# Nanobody variants against acyl carrier protein

The target is acyl carrier protein, with the sequence: MEDTAQRCIAIIAKAKNIPADKITLDTSFEELNIDSLDKINISFEVEEAFDIAIPDDALGSLKTVGDVVRGVDQLVAAKTSGSAPATAS

Starting nanobody (numbered sequentially, not by an antibody scheme): QVQLVESGGGLVQAGGSLRLSCAASRRSDIIRAMAWFRQAPGKEREFVAKIRWLTGSTTYGDSVKGRFTISRDKGKNTVYLQMDSLKPEDTAVYYCAAYVRYLIYGEIVSEFYWGQGTQVTVSS

In silico complex, binder last:
Amino acid sequence: MEDTAQRCIAIIAKAKNIPADKITLDTSFEELNIDSLDKINISFEVEEAFDIAIPDDALGSLKTVGDVVRGVDQLVAAKTSGSAPATAS
Amino acid sequence: QVQLVESGGGLVQAGGSLRLSCAASRRSDIIRAMAWFRQAPGKEREFVAKIRWLTGSTTYGDSVKGRFTISRDKGKNTVYLQMDSLKPEDTAVYYCAAYVRYLIYGEIVSEFYWGQGTQVTVSS
């Protein structure tokens, strides 16, 4: 069982051909030169890997790798509970 | 290979509306999502909207949120972009894209396929 952070980092690393050990949760998409096409490709890979859907407002607000990991954790938790994610979490 | 054909572009006055269509052919069974991008002269390609094919979940770029609506008709393998409250800043070539995933020899392959684009011009 691989944790969410490792899986997200691997997806981003592959998308930009960057060594995974150069990426941390604080790494920003800007510093990785992730453009709009890269961001969309990465989002599709993440959505397919975790079987989730990233909400419209969440995708536009993603700035760092940590943002992705937190969003994925919330969506995965909501999926396994069978209810909408709590907005107060 | 997935083949994409856009239609519905044209000239419209500011404040007006247009509806773009993009039909997918060949291998539509591997489509996981479809999207719209746009590119104005001298600018980089900008994300507009995407829709996950099986669930219908949608995502929008900040500049079009609240004005544009993406939808799909799975039976026709077609994605639509309803563009309302158009502004001169929306002038661009609009590209349809399909995100696909499939297995070949046990490996996951993912690719984007692109349409040829359709011109949208919004006059003030």
């Amino acid at each position: 069982m691989e944790d969410t952070a490792q899986r997200c980092i691997a997806i981003i690393a592959k998308a930009k051909n960057i060594p995974a050990d150069k990426i941390t949760l604080d790494t920003s998409f800007e510093e990785l030169n992730i453009d709009s096409l890269d961001k969309i490709n990465i989002s599709f890979e993440v959505e397919e890997a975790f079987d989730i859907a990233i909400p419209d407002d969440a995708l536009g607000s993603l700035k760092t790798v940590g943002d992705v990991v937190r969003g994925v954790d919330q969506l995965v938790a909501a999926k396994t509970s069978g209810s909408a994610p709590a907005t107060a979490s | 290979q997935v083949q994409l054909v856009e239609s519905g572009g044209g000239l419209v006055q500011a404040g007006g509306s247009l509806r773009l269509s993009c039909a997918a052919s060949r291998r539509s069974d591997i489509i996981r999502a479809m999207a719209w991008f746009r590119q104005a002269p001298g600018k980089e390609r900008e994300f507009v909207a995407k829709i996950r094919w099986l669930t219908g979940s949608t995502t929008y770029g900040d500049s079009v949120k609240g004005r544009f609506t993406i939808s799909r008709d799975k039976g026709k393998n077609t994605v639509y972009l309803q563009m309302d409250s158009l502004k001169p800043e929306d002038t661009a070539v609009y590209y349809c894209a399909a995100y696909v995933r499939y297995l070949i020899y046990g490996e996951i392959v993912s690719e984007f396929y692109w349409g040829q684009g359709t011109q949208v011009t919004v006059s003030s």

All structures and binding changes described here come from a model's calculations, not from measurements.

## R101Y

Changing binder Arg101 in CDR3 to tyrosine reduces predicted binding. The change trades a positive charge for a neutral ring, but neither the starting design nor the variant is placed reliably on the target, so contacts cannot explain the loss.

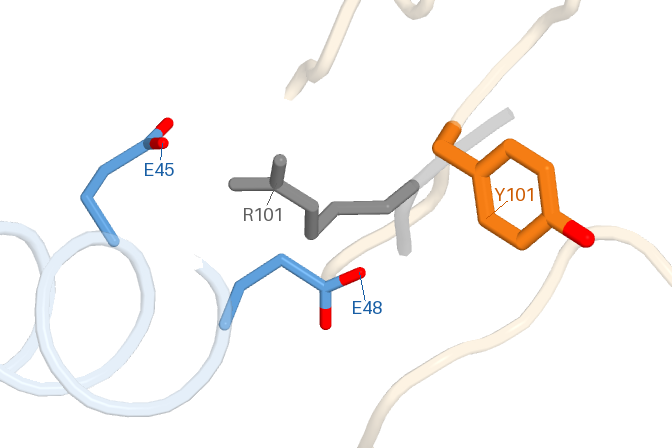
R101Y with target Glu45 and Glu48, showing the old side chain in gray, the new one in orange and target residues in blue. These views use one predicted model apiece and draw its polar contacts as dashes; only those that persist from model to model count as bonds in the text.

## T59I

T59I, in CDR2 of the starting design, is disfavored by the calculation. Isoleucine replaces the threonine's hydroxyl with hydrocarbon. The binding mode is uncertain both before and after, leaving the cause open.

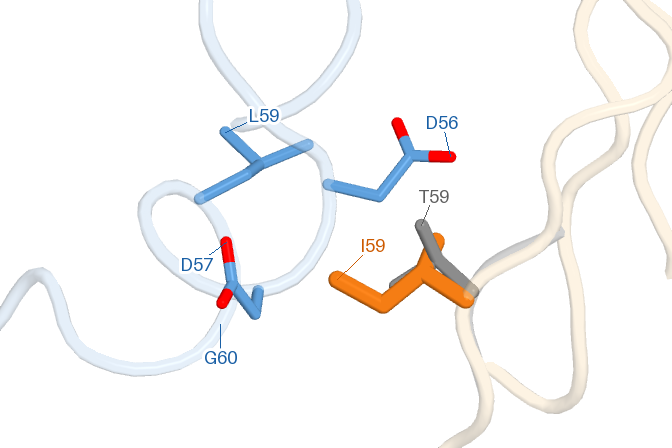
T59I with target Asp56, Asp57 and Leu59, the old binder overlaid on the new pose.

## T59N and F112L

With T59N in CDR2 and F112L in CDR3, predicted binding is improved. A defined binding mode emerges, in which binder Asn59 hydrogen-bonds to target Asp56 and the backbone of target Ile54, and rests against target Asp56 and Leu59. An amide, able to both donate and accept hydrogen bonds, suits this polar spot. Binder Leu112 only grazes target Leu37 and Phe44. The variant does not separate the two changes, and both enter the running best.

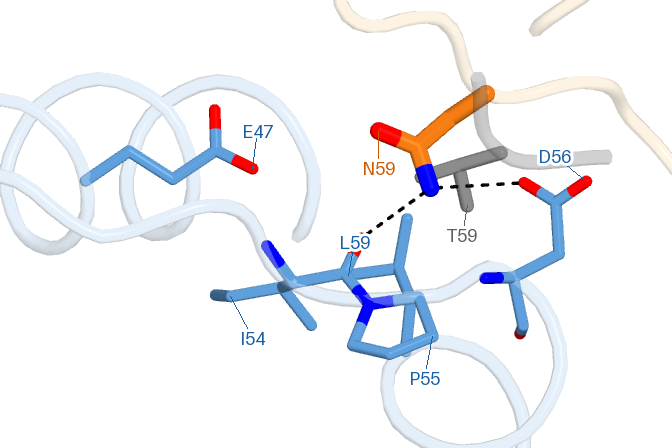
T59N with target Ile54, Asp56 and Leu59.

## Y99E

Y99E in CDR3 sharply reduces predicted binding. Binder Tyr99 lies against target Phe44, Glu45 and Glu48 and hydrogen-bonds to Glu45. Glutamate removes the ring and brings negative charge toward an acidic helix, which may be why the model can no longer place the binder.

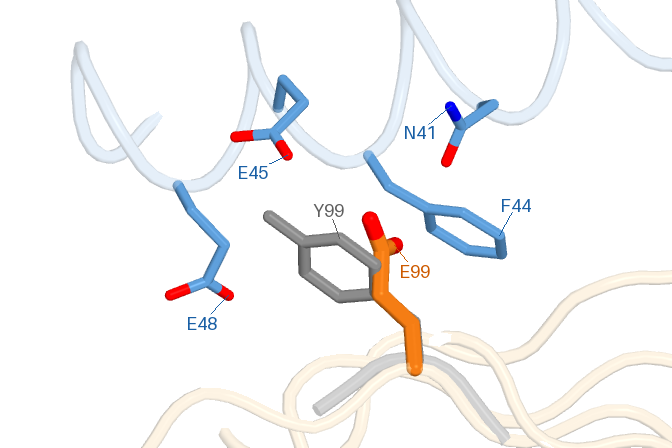
Y99E overlaid on the earlier pose, with target Phe44, Glu45 and Glu48.

## R32K and R52Y

The calculation strongly disfavors R32K in CDR1 combined with R52Y in CDR2. In the running best, both arginines form salt bridges with target Glu48. Binder Arg52 also pairs with target Asp51, touches Glu47 and hydrogen-bonds to the Ile52 backbone. Lysine keeps the charge with less reach, while tyrosine gives it up. Either could contribute to the loss of a defined pose.

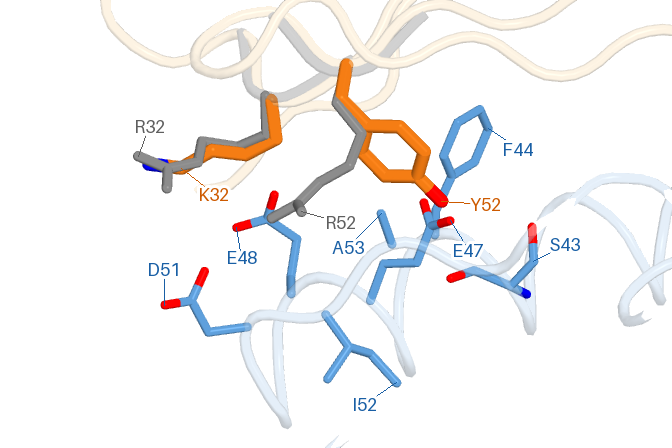
R32K and R52Y overlaid on the earlier pose, with target Glu47, Glu48, Asp51 and Ile52.

## S110H

S110H in CDR3 improves predicted binding. Binder Ser110 only hydrogen-bonds to target Glu45. Histidine keeps that bond and lays its ring against target Phe44, Glu45 and Glu48, so the gain plausibly comes from covering more of the helix while staying polar.

Other contacts shift too. Binder Arg32 reaches target Phe44, the backbone hydrogen bond between binder Phe47 and target Ser36 appears, and binder Glu44 comes near the like-charged target Asp35. Binder Lys50 leaves target Phe44, and binder Arg52 loses target Glu47 and Asp51. This variant becomes the running best.

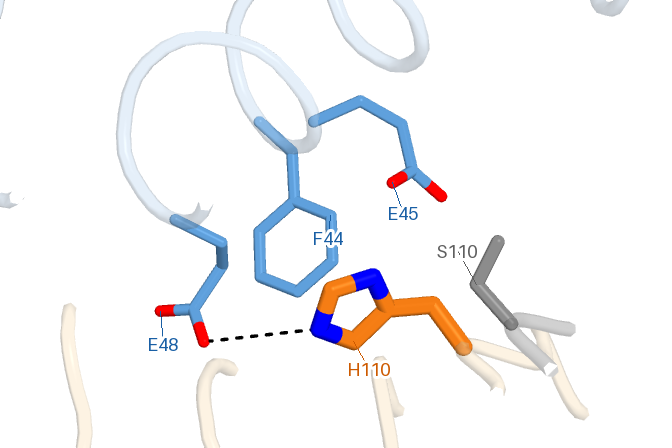
S110H with target Phe44, Glu45 and Glu48.

## A33D and Y99Q

Predicted binding is greatly reduced by A33D in CDR1 together with Y99Q in CDR3. Binder Ala33 and Tyr99 both sit against target Phe44, and Tyr99 now also contacts and hydrogen-bonds to target Asn41. A carboxylate and a flexible amide are probably poor partners for the Phe44 ring. The variant has no dependable pose, and the share of each change is unknown.

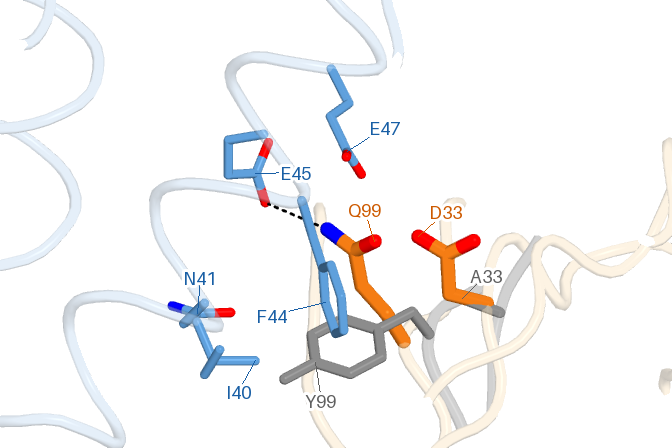
A33D and Y99Q with target Asn41 and Phe44.

## Y99D and L112I

Two CDR3 changes, Y99D and L112I, are strongly disfavored, and the binding mode becomes uncertain. Binder Leu112 only brushes target Leu37 and Asn41, and isoleucine is a modest substitution. Aspartate at binder position 99 removes the ring that meets target Asn41 and Phe44. It is the likelier cause, given Y99E, but is not isolated here.

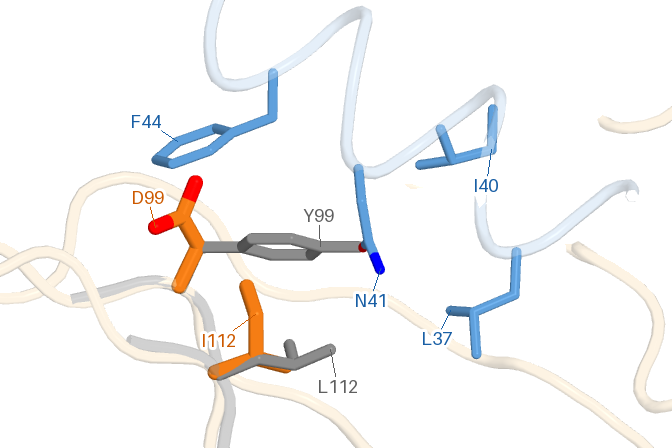
Y99D and L112I overlaid on the earlier pose, with target Leu37, Asn41 and Phe44.

## R52F and Y99F

Combining R52F in CDR2 with Y99F in CDR3 reduces predicted binding by a large margin. Phenylalanine cannot reproduce binder Arg52's salt bridge with target Glu48 or its hydrogen bond to the target Ile52 backbone. Nor does it have the hydroxyl that binder Tyr99 offers target Asn41. With polar groups gone from both loops, no reliable pose remains.

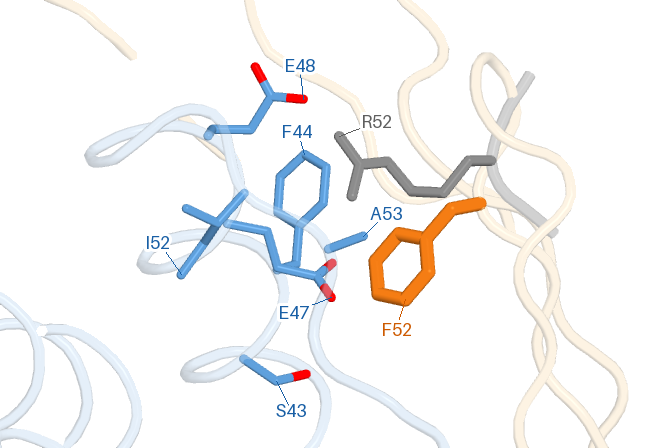
R52F with target Glu47, Glu48 and Ile52.

## R32N and N59I

R32N in CDR1 and N59I in CDR2 are together heavily disfavored. Binder Arg32 lies along target Phe44 and forms a salt bridge with Glu48, roles for which asparagine lacks the length and charge. An isoleucine side chain cannot replace binder Asn59's hydrogen bonds to target Ile54 and Asp56. Either loss might account for the unresolved binding mode.

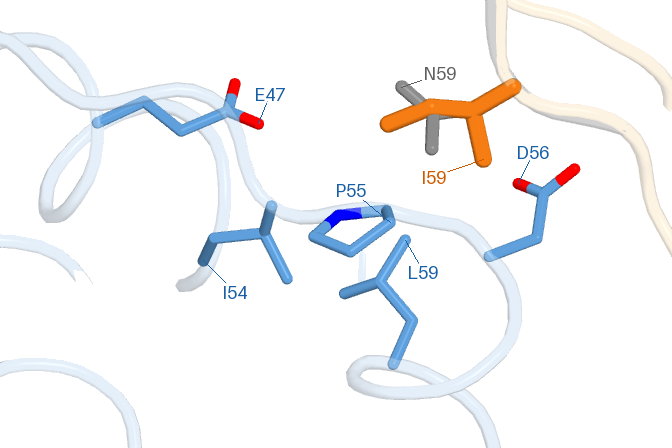
N59I overlaid on the earlier pose, with target Ile54, Asp56 and Leu59.

## N59D and H110Y

For N59D in CDR2 plus H110Y in CDR3, predicted binding is much reduced. Aspartate keeps the shape of binder Asn59 but cannot donate hydrogen bonds, and it may repel target Asp56. Tyrosine may be too long for binder His110's place against target Phe44, Glu45 and Glu48. The model cannot place this variant reliably, and the two effects are not separated.

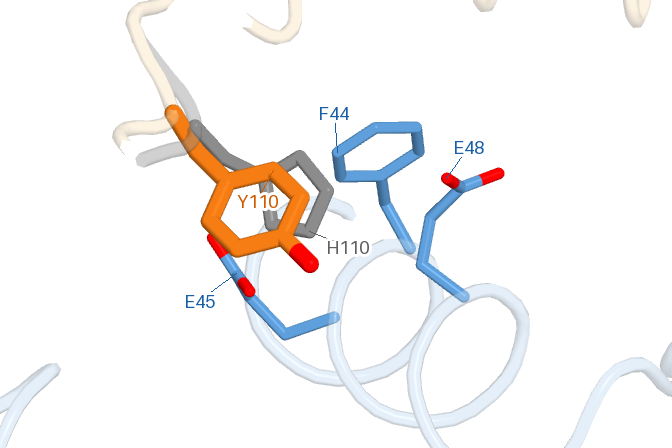
H110Y overlaid on the earlier pose, with target Phe44, Glu45 and Glu48.

## K50Y and Y99Q

Pairing K50Y in CDR2 with Y99Q in CDR3 greatly reduces predicted binding. Tyrosine at binder position 50 forfeits the lysine's salt bridge with target Glu47, while glutamine at 99 again removes the ring beside target Phe44. Both variants containing Y99Q lack a defined pose, so this result says little about Lys50 alone.

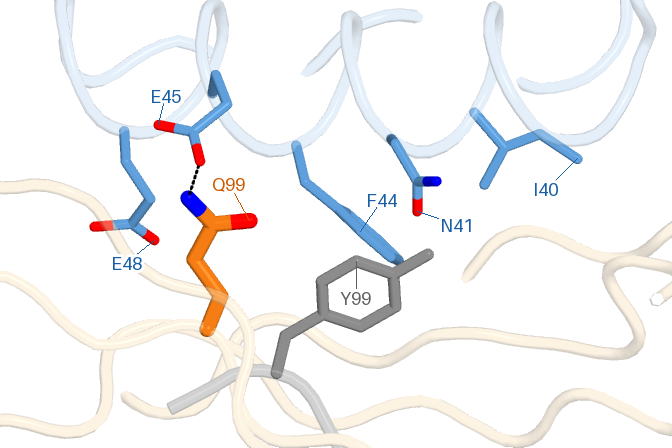
Y99Q with target Asn41 and Phe44.

## T55D

T55D in CDR2 is favored by the calculation. Binder Thr55 has no consistent contact with the target, and Asp55 only skims target Ala53. Nearby, binder Arg52 gives up its salt bridge with target Glu48 and settles against Ala53. These contacts do not clearly explain the gain, although the aspartate may help position the loop. The change is carried into the running best.

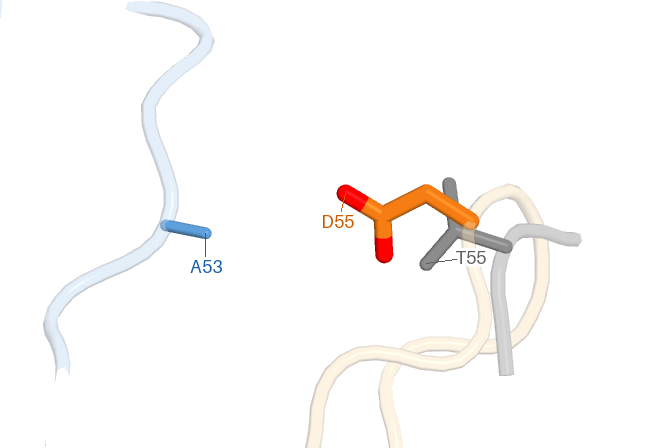
T55D with target Ala53.

## R52E

Predicted binding is sharply reduced when binder Arg52 in CDR2 becomes glutamate. The arginine's only steady contact is now with target Ala53, yet the variant loses its defined pose. Reversing the charge near target Glu47 and Asp51 probably introduces repulsion, as well as shortening the side chain.

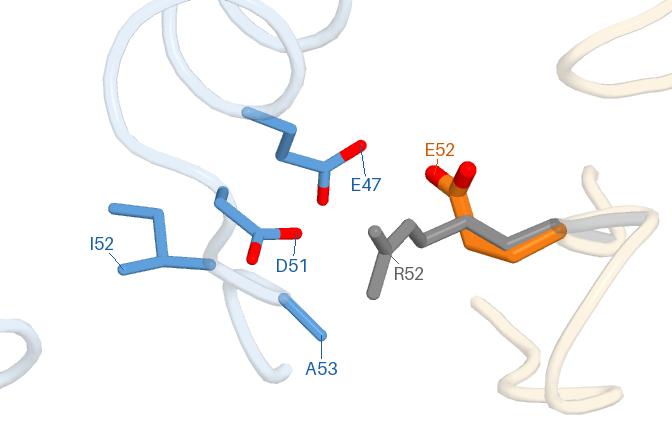
R52E overlaid on the earlier pose, with target Glu47, Asp51 and Ala53.

## Y99F

On its own, Y99F in CDR3 reduces predicted binding. Binder Phe99 keeps contact with target Asn41 and Phe44 and adds Ile40, but the hydrogen bond to Asn41 is gone. The pose survives, and the loss is smaller than with Y99E on an earlier running best. This suggests that the ring does much of the work and the hydroxyl adds to it.

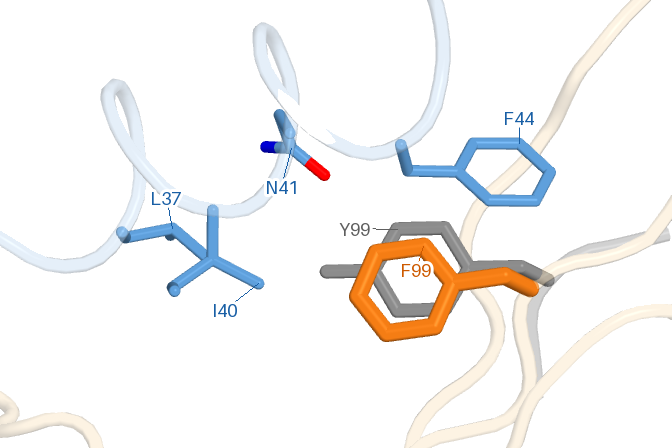
Y99F with target Ile40, Asn41 and Phe44.

## N59T

N59T, which restores the starting residue in CDR2, is strongly disfavored. Binder Asn59 hydrogen-bonds to target Asp56 and the Ile54 backbone, and the shorter, branched threonine probably cannot span them. The binding mode becomes uncertain even with Leu112 retained, which isolates Asn59 as important in this background.

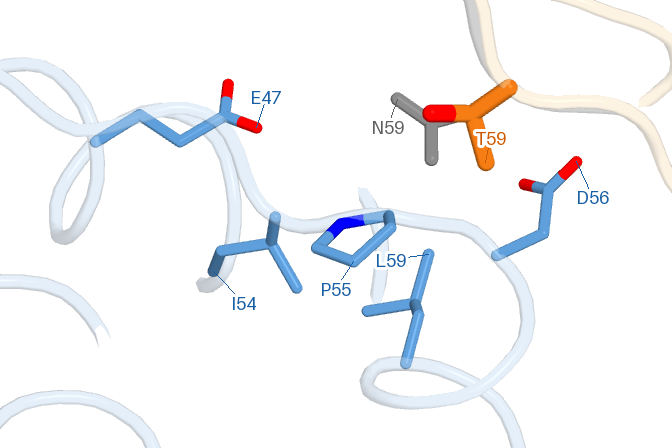
N59T overlaid on the earlier pose, with target Ile54 and Asp56.

## R52P

Proline in place of binder Arg52 in CDR2 causes a large reduction in predicted binding, with no reliable pose. It removes the long, positive side chain that rests on target Ala53 and may also distort the loop. Every variant that replaces Arg52 is strongly disfavored, consistent with a need for its charge or reach.

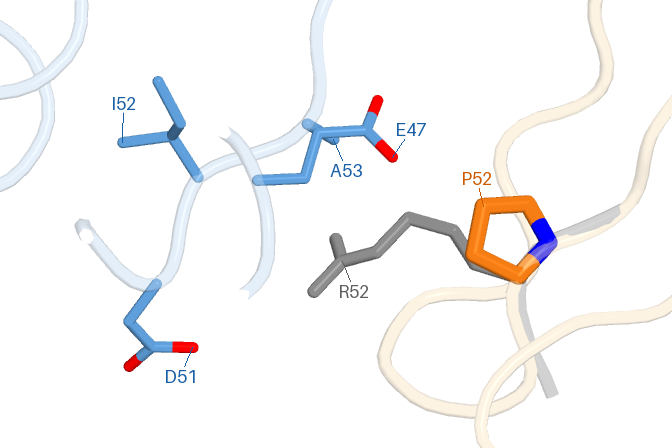
R52P overlaid on the earlier pose, with target Asp51 and Ala53.

## L54R and S57T

Predicted binding is greatly reduced by L54R and S57T, both in CDR2. Binder Leu54 has no steady target contact, whereas Arg54 forms a salt bridge with target Asp51. Binder Thr57 sits more fully against target Ala53 than the serine does. Elsewhere, the backbone hydrogen bond between binder Phe47 and target Ser36 is lost. The local gains may come at the cost of the overall fit, but the contacts do not account well for so large a drop.

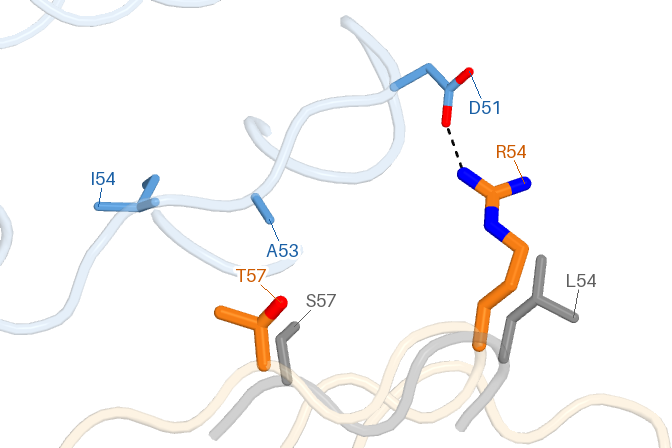
L54R and S57T with target Asp51 and Ala53.

## The final design

The overall best carries T55D, T59N, S110H and F112L. Its predicted binding is greatly improved over the start, and its modelled interface is moderately confident.

Final sequence: QVQLVESGGGLVQAGGSLRLSCAASRRSDIIRAMAWFRQAPGKEREFVAKIRWLDGSTNYGDSVKGRFTISRDKGKNTVYLQMDSLKPEDTAVYYCAAYVRYLIYGEIVHELYWGQGTQVTVSS

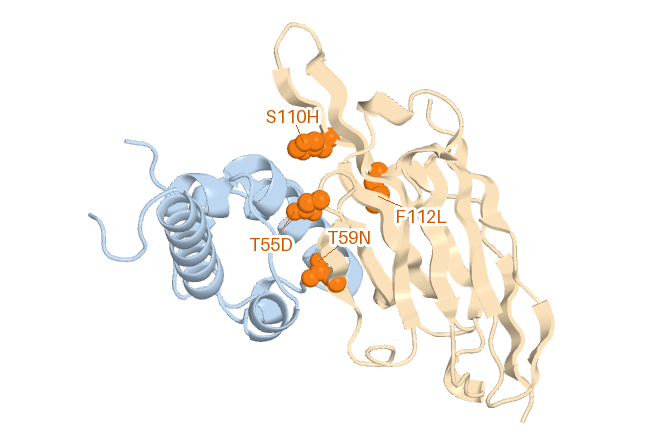
The final complex, with the target in pale blue, the binder in pale orange and side chains that differ from the start as orange spheres.

## What the target wants from a binder

The predictions favor a binder that surrounds target Phe44 while offering polar or positive groups to the residues around it. Binder Tyr99 supplies an aromatic ring and a hydrogen bond to target Asn41, and His110 supplies a compact polar ring that hydrogen-bonds to target Glu45. The small binder Ala33 also meets Phe44, while binder Arg32 and Lys50 pair with target Glu48 and Glu47, respectively. These three were changed only alongside other positions, so their individual importance is less certain.

At the target loop spanning Ala53 to Asp56, the calculation favors a neutral amide at binder position 59, arginine at 52 and aspartate over threonine at 55.

The framework adds contacts that no variant tests directly. Binder Phe37, Phe47 and Trp114 cover the nonpolar patch of target Leu37 and Ile40, and Phe47 also makes the backbone hydrogen bond with target Ser36. Binder Tyr60 and Lys65 engage target Asp56. Binder Glu44 remains close to the like-charged target Asp35.

The predictions argue against removing the ring or hydroxyl at binder position 99, replacing Arg52 or Asn59, and placing acidic side chains at 52 or 99, where they face an acidic surface. Charge alone is an incomplete guide, however: the aspartate at the edge of the interface at position 55 is favored, while the variant that adds a salt bridge from position 54 is not.